Scientist: An aspartate stands out at this site, following a glycine and two serines in a loop of the target, a mono/diheme cytochrome c family protein from Cellvibrionaceae.

The target sequence is: MKCPAFSLSRRGFFGRCLLGALASLSLNLHAADPANGKTVYQMNCQACHQPAGAGIPGAFPPLADNANLAGNPDYIAQAIVKGVSGPLTVNGKSYNSVMPSMAHISDSDIADLVAYILSDLNGSSDLTLSEANISALR

The starting antibody Fv is: VH: QVQLVQSGAEVKKPGASVKVSCKAFGYTFTAYFMHWVRQAPGQGLEWVGWINPETGRTRYAQKFQGRVTMTRDTSISTAYMELSRLRSDDTAVYYCARGIGEYSHALASWGQGTMVTVSS VL: DIQMTQSPSSVSASVGDRVTIACQASQYIYSQLNWYQQRPGKAPQLLIYKASNLQSGVPSRFSGSGSGTDFTLTINSLQPEDFATYYCQQDLVAPMTFGGGTKLEIK

Backbone model:
Amino acid sequence: MKCPAFSLSRRGFFGRCLLGALASLSLNLHAADPANGKTVYQMNCQACHQPAGAGIPGAFPPLADNANLAGNPDYIAQAIVKGVSGPLTVNGKSYNSVMPSMAHISDSDIADLVAYILSDLNGSSDLTLSEANISALR
Amino acid sequence: QVQLVQSGAEVKKPGASVKVSCKAFGYTFTAYFMHWVRQAPGQGLEWVGWINPETGRTRYAQKFQGRVTMTRDTSISTAYMELSRLRSDDTAVYYCARGIGEYSHALASWGQGTMVTVSS
Amino acid sequence: DIQMTQSPSSVSASVGDRVTIACQASQYIYSQLNWYQQRPGKAPQLLIYKASNLQSGVPSRFSGSGSGTDFTLTINSLQPEDFATYYCQQDLVAPMTFGGGTKLEIK
Repeated sequence: MKCPAFSLSRRGFFGRCLLGALASLSLNLHAADPANGKTVYQMNCQACHQPAGAGIPGAFPPLADNANLAGNPDYIAQAIVKGVSGPLTVNGKSYNSVMPSMAHISDSDIADLVAYILSDLNGSSDLTLSEANISALR
Repeated sequence: QVQLVQSGAEVKKPGASVKVSCKAFGYTFTAYFMHWVRQAPGQGLEWVGWINPETGRTRYAQKFQGRVTMTRDTSISTAYMELSRLRSDDTAVYYCARGIGEYSHALASWGQGTMVTVSS
Repeated sequence: DIQMTQSPSSVSASVGDRVTIACQASQYIYSQLNWYQQRPGKAPQLLIYKASNLQSGVPSRFSGSGSGTDFTLTINSLQPEDFATYYCQQDLVAPMTFGGGTKLEIK
């Protein structure tokens, strides 16, 4: 079963203060918001990877307690942007499904989603991939 | 004002179990992971594991896998760590600690510690 | 598991000295490195989080730097209360391992 991408755009009140083009130098980095990341997960990932990233054995790998994801923010972002195909082993179990690219998700929402997957699902501290780093993976 | 209050010192024999409690005050208990860290006398800090109080999910350091169980009771904002089949090298102060943020695990708040002594 | 190596294991210094403590991770940990102070008989206290952010209430003579695998804690003008043991810790991935500690002793 291929999971649909649910494109409910962000509606959070967490405002982005745009200071214009001059802000390109400042790197006024907005820290990733894992709470919004959870919302992004629910809208875009949960249909396949299940509540709390539990997965379905043999069909959809878990995103929680996943040794391939824990501590690997760049890999998580790349998987979201480009998708995943081919054989994969997660915590000793085999998977060979296609995860489609989710390139429609904004760089800001991907940063929040990565932080959520690292922190809540894998017990790492959150961290913020920059939007520039995420854009470069596209 | 965040405060973590732990149960009192324990003396146990090898082979027994111990259960240490950690009661949380001054914050939303379910919003932050609770960590357990131990320190043997004269030794460094050793991470034991964490629990997500919202879900009950846990993660343990490999050396404790199969011997440690972390639980919580959200109705009384209390976390527990139980260590079974105790050995003399489990003699340590056991700390609970909470991260600086809901999703950040720099350990900003610490309990006072619970001395567990394992001797024959 | 990510190994955290602190150096030196101990250092003797005088009030007013500048002290630098190093911490090295066995894998790339971005800036996910924390520093703690532990005075004898007390629980540890957070000093620095995310490599360089000073925890509230910590004196500005403490600073942290580094990223990736190499990190440094600096104390710029030792005070009598700074004679304690210092630990680094990574929080990128469980187990959230600590360094072996650096005992700072009065000369």

How do they meet?

Colleague: That aspartate, Asp126, forms a salt bridge with VL Lys50, while CDR-H3 and CDR-L3 contact the serines before it. All structures and binding effects here come from computation, not measurement. Antibody residues carry VH or VL and are numbered sequentially along each chain; unprefixed residues are the target's.

Scientist: What does changing VL tyrosine 30 to phenylalanine do?

Colleague: It is predicted to weaken binding greatly. This CDR-L1 tyrosine rests against Pro73 and Leu127 and hydrogen-bonds to Asp74. Phenylalanine lacks the hydroxyl, so the polar link probably matters, though no reliable pose emerges to confirm it. The start remains our reference, the best design so far.

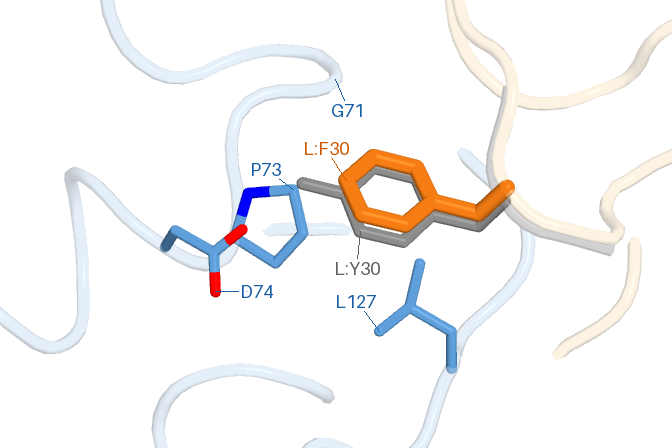
VL tyrosine 30 (gray) to phenylalanine (orange), overlaid on the earlier pose beside target Pro73, Asp74 and Leu127 (blue). Each close-up shows one of several predicted models, with close polar atoms joined by dashes; the text follows the consensus of the predictions, so the two can differ.

Scientist: And VH phenylalanine 33 to histidine?

Colleague: That is predicted to strengthen binding, and becomes the reference. In CDR-H1, phenylalanine only grazes Ser119 and Gly123, and histidine just Gly123. Elsewhere, VH His105, VL Gln32 and VL Lys50 gain hydrogen bonds to the target loop's backbone, although VH Arg57 loses its bond to Asp120. The smaller, polar ring may help indirectly, letting its neighbours settle.

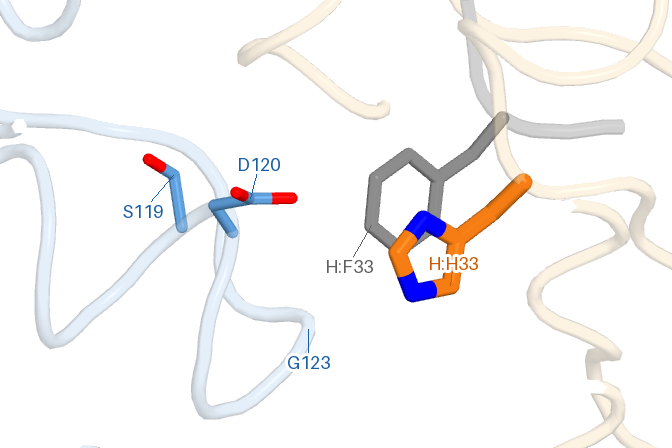
VH phenylalanine 33 to histidine, near Ser119, Asp120 and Gly123.

Scientist: What about VH histidine 105 to asparagine?

Colleague: Binding is predicted to weaken sharply. The CDR-H3 histidine lies along Gly123, Ser124 and Ser125, hydrogen-bonding with each. Asparagine keeps only the bond to the Ser124 backbone, suggesting that a small amide cannot replace the ring's packing.

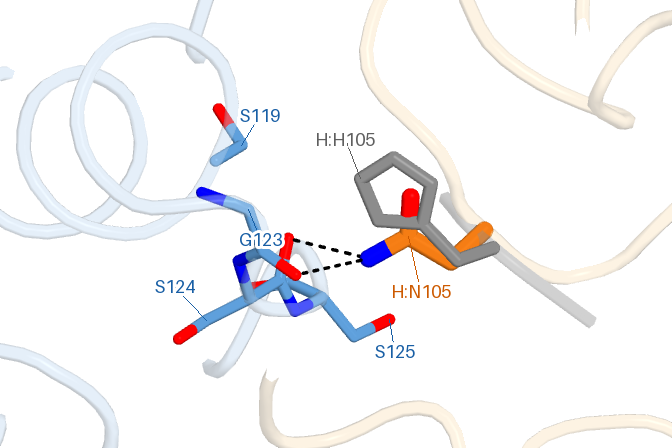
VH histidine 105 to asparagine, with Gly123, Ser124 and Ser125.

Scientist: Suppose VH tyrosine 32 changes to arginine.

Colleague: This design is predicted to weaken binding. Neither residue holds a steady target contact from this CDR-H1 position. Elsewhere, VH His105 loses packing against Ser124 and VL Lys50 a bond to Asp126, while VH Arg59 gains one to Asn122. The contacts give no clear cause.

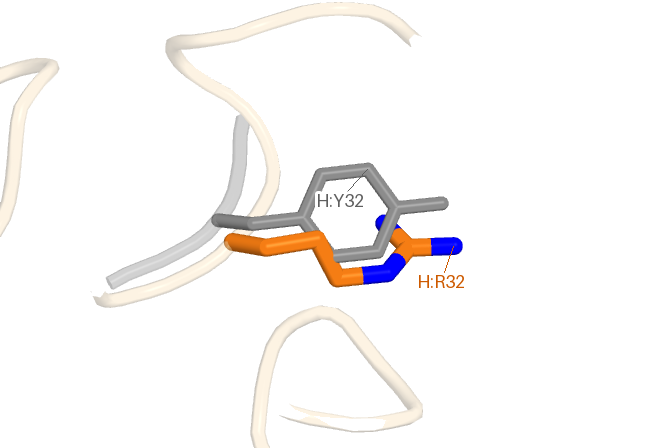
VH tyrosine 32 to arginine, with the old binder overlaid on the new pose and no target residue nearby.

Scientist: How about VH serine 104 to tryptophan with VL methionine 96 to threonine?

Colleague: Together they are predicted to weaken binding greatly. The CDR-H3 serine brushes Ser125 and Asp126, and the CDR-L3 methionine brushes Gly123 and Ser124. Tryptophan might crowd the loop, but the design has no dependable pose, and either change could be responsible.

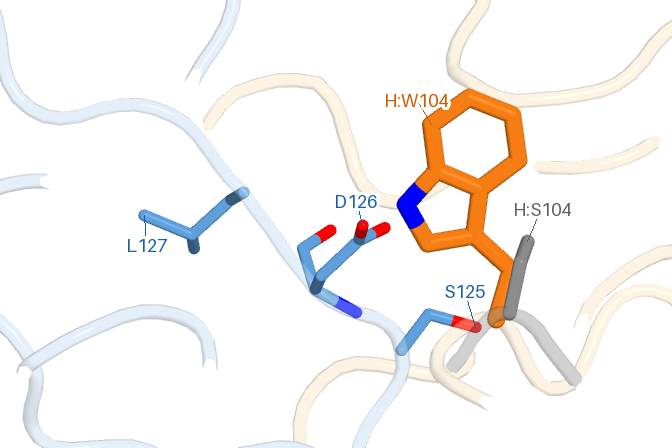
VH serine 104 to tryptophan, overlaid on the earlier pose near Ser125, Asp126 and Leu127.

Scientist: Take VH tyrosine 103 to leucine, VH histidine 105 to serine and VL leucine 92 to arginine.

Colleague: Predicted binding weakens severely. In the reference, the CDR-H3 tyrosine covers Pro34, Ser119, Asp120 and Asp126, the histidine follows the loop, and the CDR-L3 leucine meets Gly71. Removing both rings and adding a charge plausibly spoils that fit, but the new arrangement is uncertain.

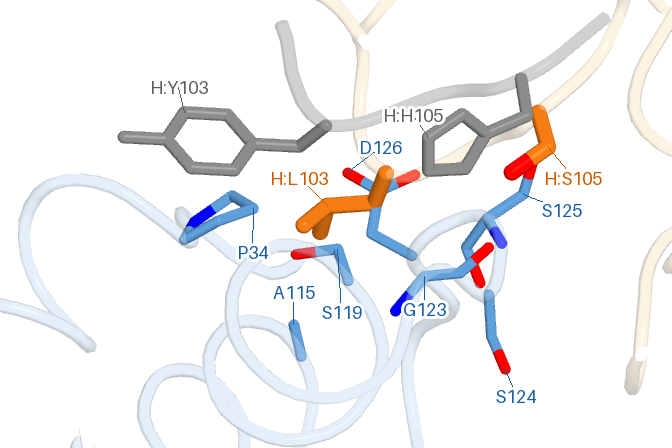
VH tyrosine 103 to leucine and histidine 105 to serine, overlaid on the earlier pose near Pro34, Ser119 and Gly123 through Asp126.

Scientist: What of VH tryptophan 50 to glutamine, VH alanine 106 to tyrosine and VL valine 93 to tyrosine?

Colleague: The combination is predicted to weaken binding markedly. The CDR-H2 tryptophan sits against Gly123, the CDR-H3 alanine skims Ser125, and the CDR-L3 valine touches Ala70 and Gly71. Lost packing or added bulk could be responsible; there is no trustworthy pose to examine.

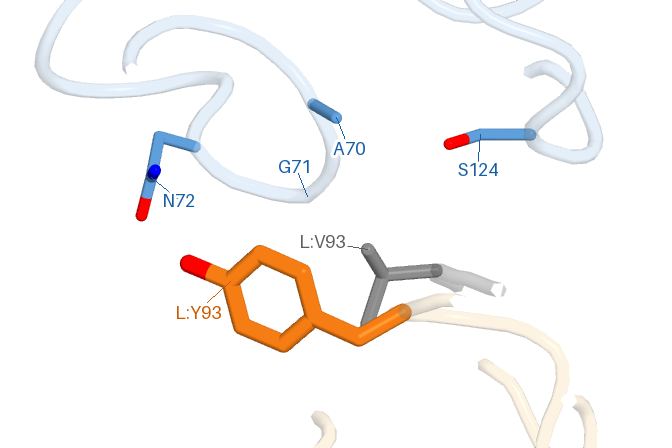
VL valine 93 to tyrosine, overlaid on the earlier pose beside Ala70 and Gly71.

Scientist: And in VL, tyrosine 30 to arginine, valine 93 to threonine and methionine 96 to histidine?

Colleague: These are predicted to strengthen binding, and all enter the reference. Arginine preserves the packing against Pro73 and Leu127 while forming a salt bridge with Asp74. Threonine still touches Ala70, and histidine hydrogen-bonds to the Gly123 backbone, where methionine made little contact. VH Glu54 also gains a salt bridge with Lys38. Better polar pairing is a likely reason, though no single change can take the credit.

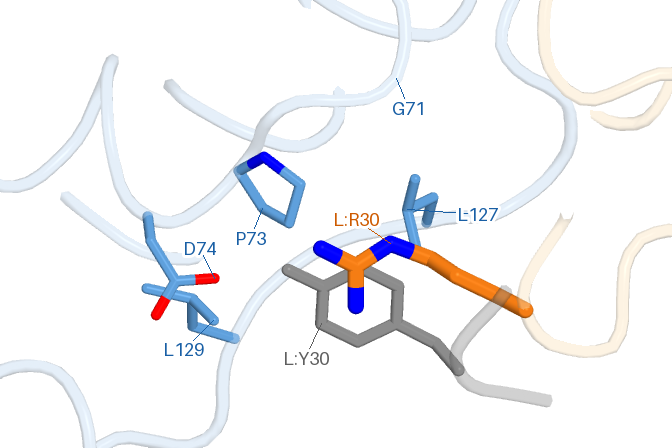
VL tyrosine 30 to arginine, with Pro73, Asp74 and Leu127.

Scientist: What happens with VH alanine 106 to tyrosine and VL threonine 93 to isoleucine?

Colleague: Binding is predicted to strengthen, so both carry forward. Tyrosine reaches beyond alanine to lie against Ser125 and Asp126 and hydrogen-bond to the aspartate, although VH Tyr103 loses its backbone bond there. Isoleucine retains the Ala70 contact. The same tyrosine appeared in an earlier losing design, which suggests the trouble lay in its companions or context.

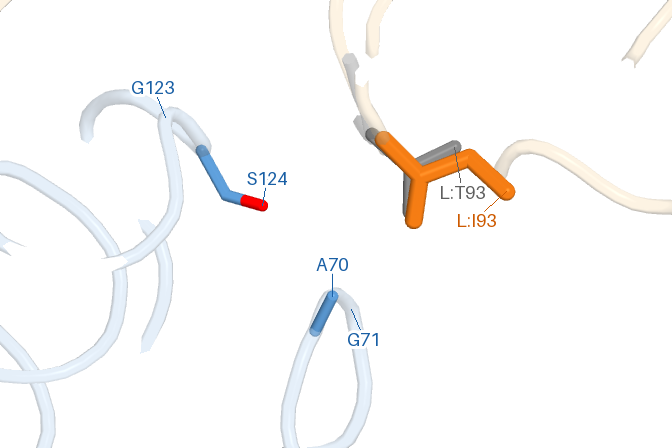
VL threonine 93 to isoleucine, near Ala70 and Gly71.

Scientist: Consider VH tryptophan 50 to glutamine with VH histidine 105 to serine.

Colleague: That pair is predicted to weaken binding greatly. Glutamine gives up tryptophan's packing against Asn122 and Gly123. Serine keeps the backbone bond to Ser125 but loses histidine's contacts with Ser119 and Gly123, and the pose shifts. Flat rings seem to suit this stretch, where glycine leaves the backbone accessible.

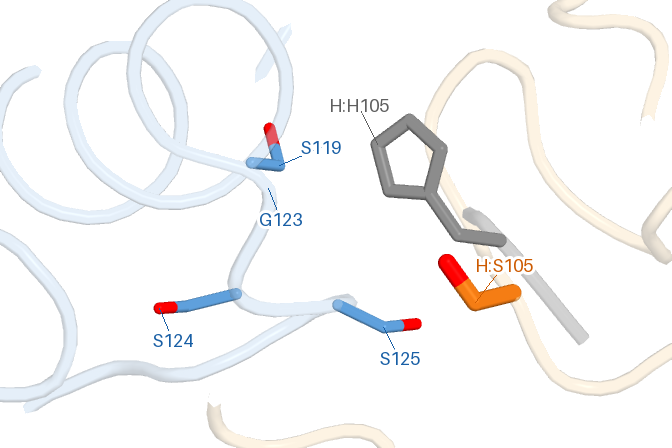
VH histidine 105 to serine, with Ser119, Gly123 and Ser125.

Scientist: And VH arginine 59 to glycine with VH histidine 105 to arginine?

Colleague: A large weakening of binding is predicted, with no credible pose. Glycine cannot make the CDR-H2 arginine's salt bridge with Asp65, and a long, charged chain may fit poorly in the histidine's place beside Gly123. Their effects cannot be separated.

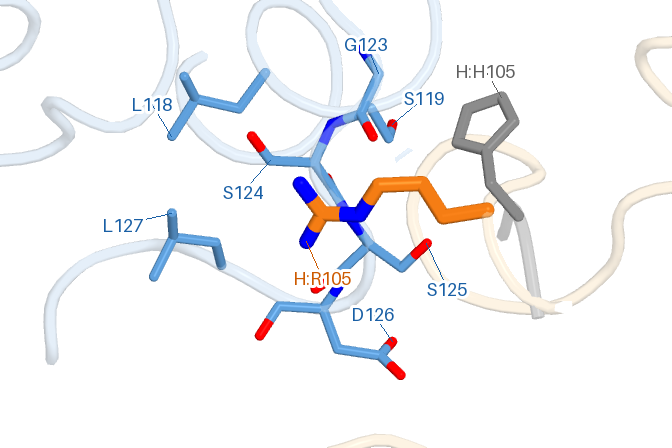
VH histidine 105 to arginine, overlaid on the earlier pose near Ser119, Gly123 and Ser125.

Scientist: What about VH glutamate 54 to tyrosine?

Colleague: It is predicted to weaken binding sharply. The CDR-H2 glutamate pairs with Lys38, and tyrosine replaces its charge with a bulky neutral ring. The complex cannot be placed reliably, but this isolated change suggests that the salt bridge matters.

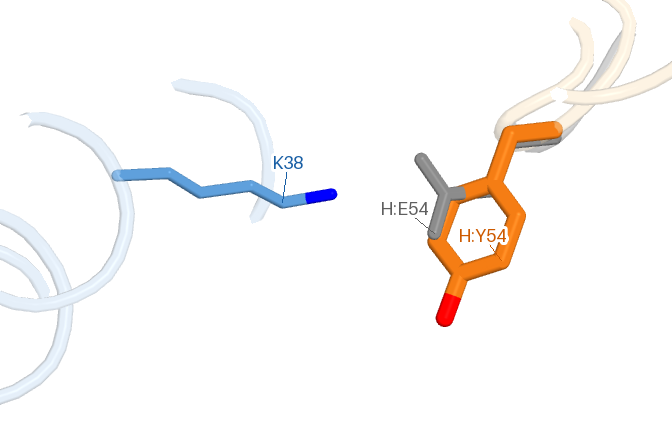
VH glutamate 54 to tyrosine, overlaid on the earlier pose beside Lys38.

Scientist: How do VH tyrosine 103 to arginine and VL histidine 96 to methionine fare?

Colleague: They are predicted to weaken binding severely. In the reference, the tyrosine nestles against Pro34, Ala35, Tyr116 and Asp120, and the histidine bonds to the Gly123 backbone. Arginine lacks the aromatic ring and methionine the side-chain donor. Either loss could matter, and the resulting geometry is unresolved.

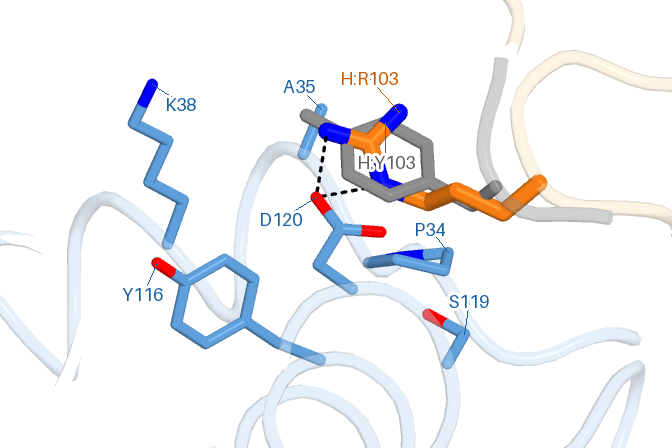
VH tyrosine 103 to arginine, with Pro34, Ala35, Tyr116 and Asp120.

Scientist: Suppose we change VH histidine 105 to asparagine, VH tyrosine 106 to serine and VL arginine 30 to lysine.

Colleague: Modelled binding weakens greatly. Asparagine merely skims Ser124 and Ser125, and serine loses tyrosine's hold on Ser125 and Asp126. Lysine touches Leu127 but lacks arginine's contacts with Gly71, Pro73 and Asp74. Keeping the charge does not preserve the salt bridge in this combination.

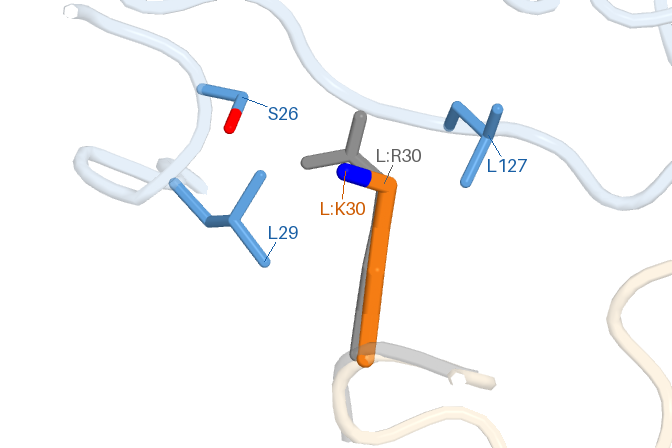
VL arginine 30 to lysine, with the old binder overlaid on the new pose near Ser26, Leu29 and Leu127.

Scientist: And VH arginine 57 to valine with VL isoleucine 93 to serine?

Colleague: This design is predicted to weaken binding markedly. The CDR-H2 arginine lies against Ala64 and Leu121, pairs with Asp65 and bonds to the Asp120 backbone. Valine lacks that reach and charge, while serine offers Ala70 less nonpolar surface than isoleucine. Without a reliable pose, both explanations remain tentative.

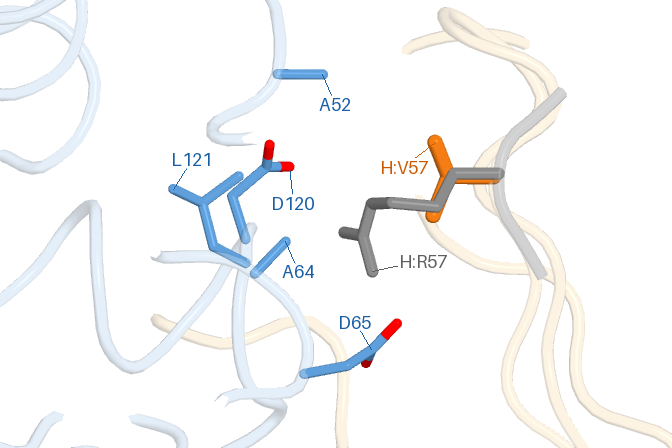
VH arginine 57 to valine, overlaid on the earlier pose near Ala64, Asp65, Asp120 and Leu121.

Scientist: Which design is best overall?

Colleague: The one carrying VH His33 and Tyr106 with VL Arg30, Ile93 and His96. Its interface is confidently modelled, and its predicted binding is far stronger than the start's.

Its sequence is: VH: QVQLVQSGAEVKKPGASVKVSCKAFGYTFTAYHMHWVRQAPGQGLEWVGWINPETGRTRYAQKFQGRVTMTRDTSISTAYMELSRLRSDDTAVYYCARGIGEYSHYLASWGQGTMVTVSS VL: DIQMTQSPSSVSASVGDRVTIACQASQYIRSQLNWYQQRPGKAPQLLIYKASNLQSGVPSRFSGSGSGTDFTLTINSLQPEDFATYYCQQDLIAPHTFGGGTKLEIK

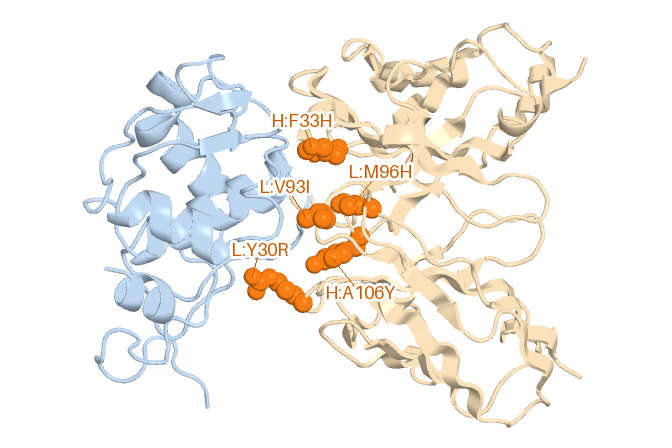
The final complex, with the target pale blue, the binder pale orange and side chains differing from the start as orange spheres.

Scientist: So what does this target want from a binder?

Colleague: The predictions favor rings and hydrogen-bond partners along Ser119 through Asp126: VH His33, Trp50, His105 and Tyr106, plus VL His96, with VH Tyr103 against the neighbouring helices. Around them, they favor complementary charges: VL Arg30 for Asp74, VH Arg57 and Arg59 for Asp65, and VH Glu54 for Lys38. A branched side chain at VL 93 suits Ala70.

The single changes argue most directly against phenylalanine at VL 30, arginine at VH 32, tyrosine at VH 54 and asparagine at VH 105. The combined changes suggest, less certainly, avoiding the loss of the central rings or the arginines that face aspartates.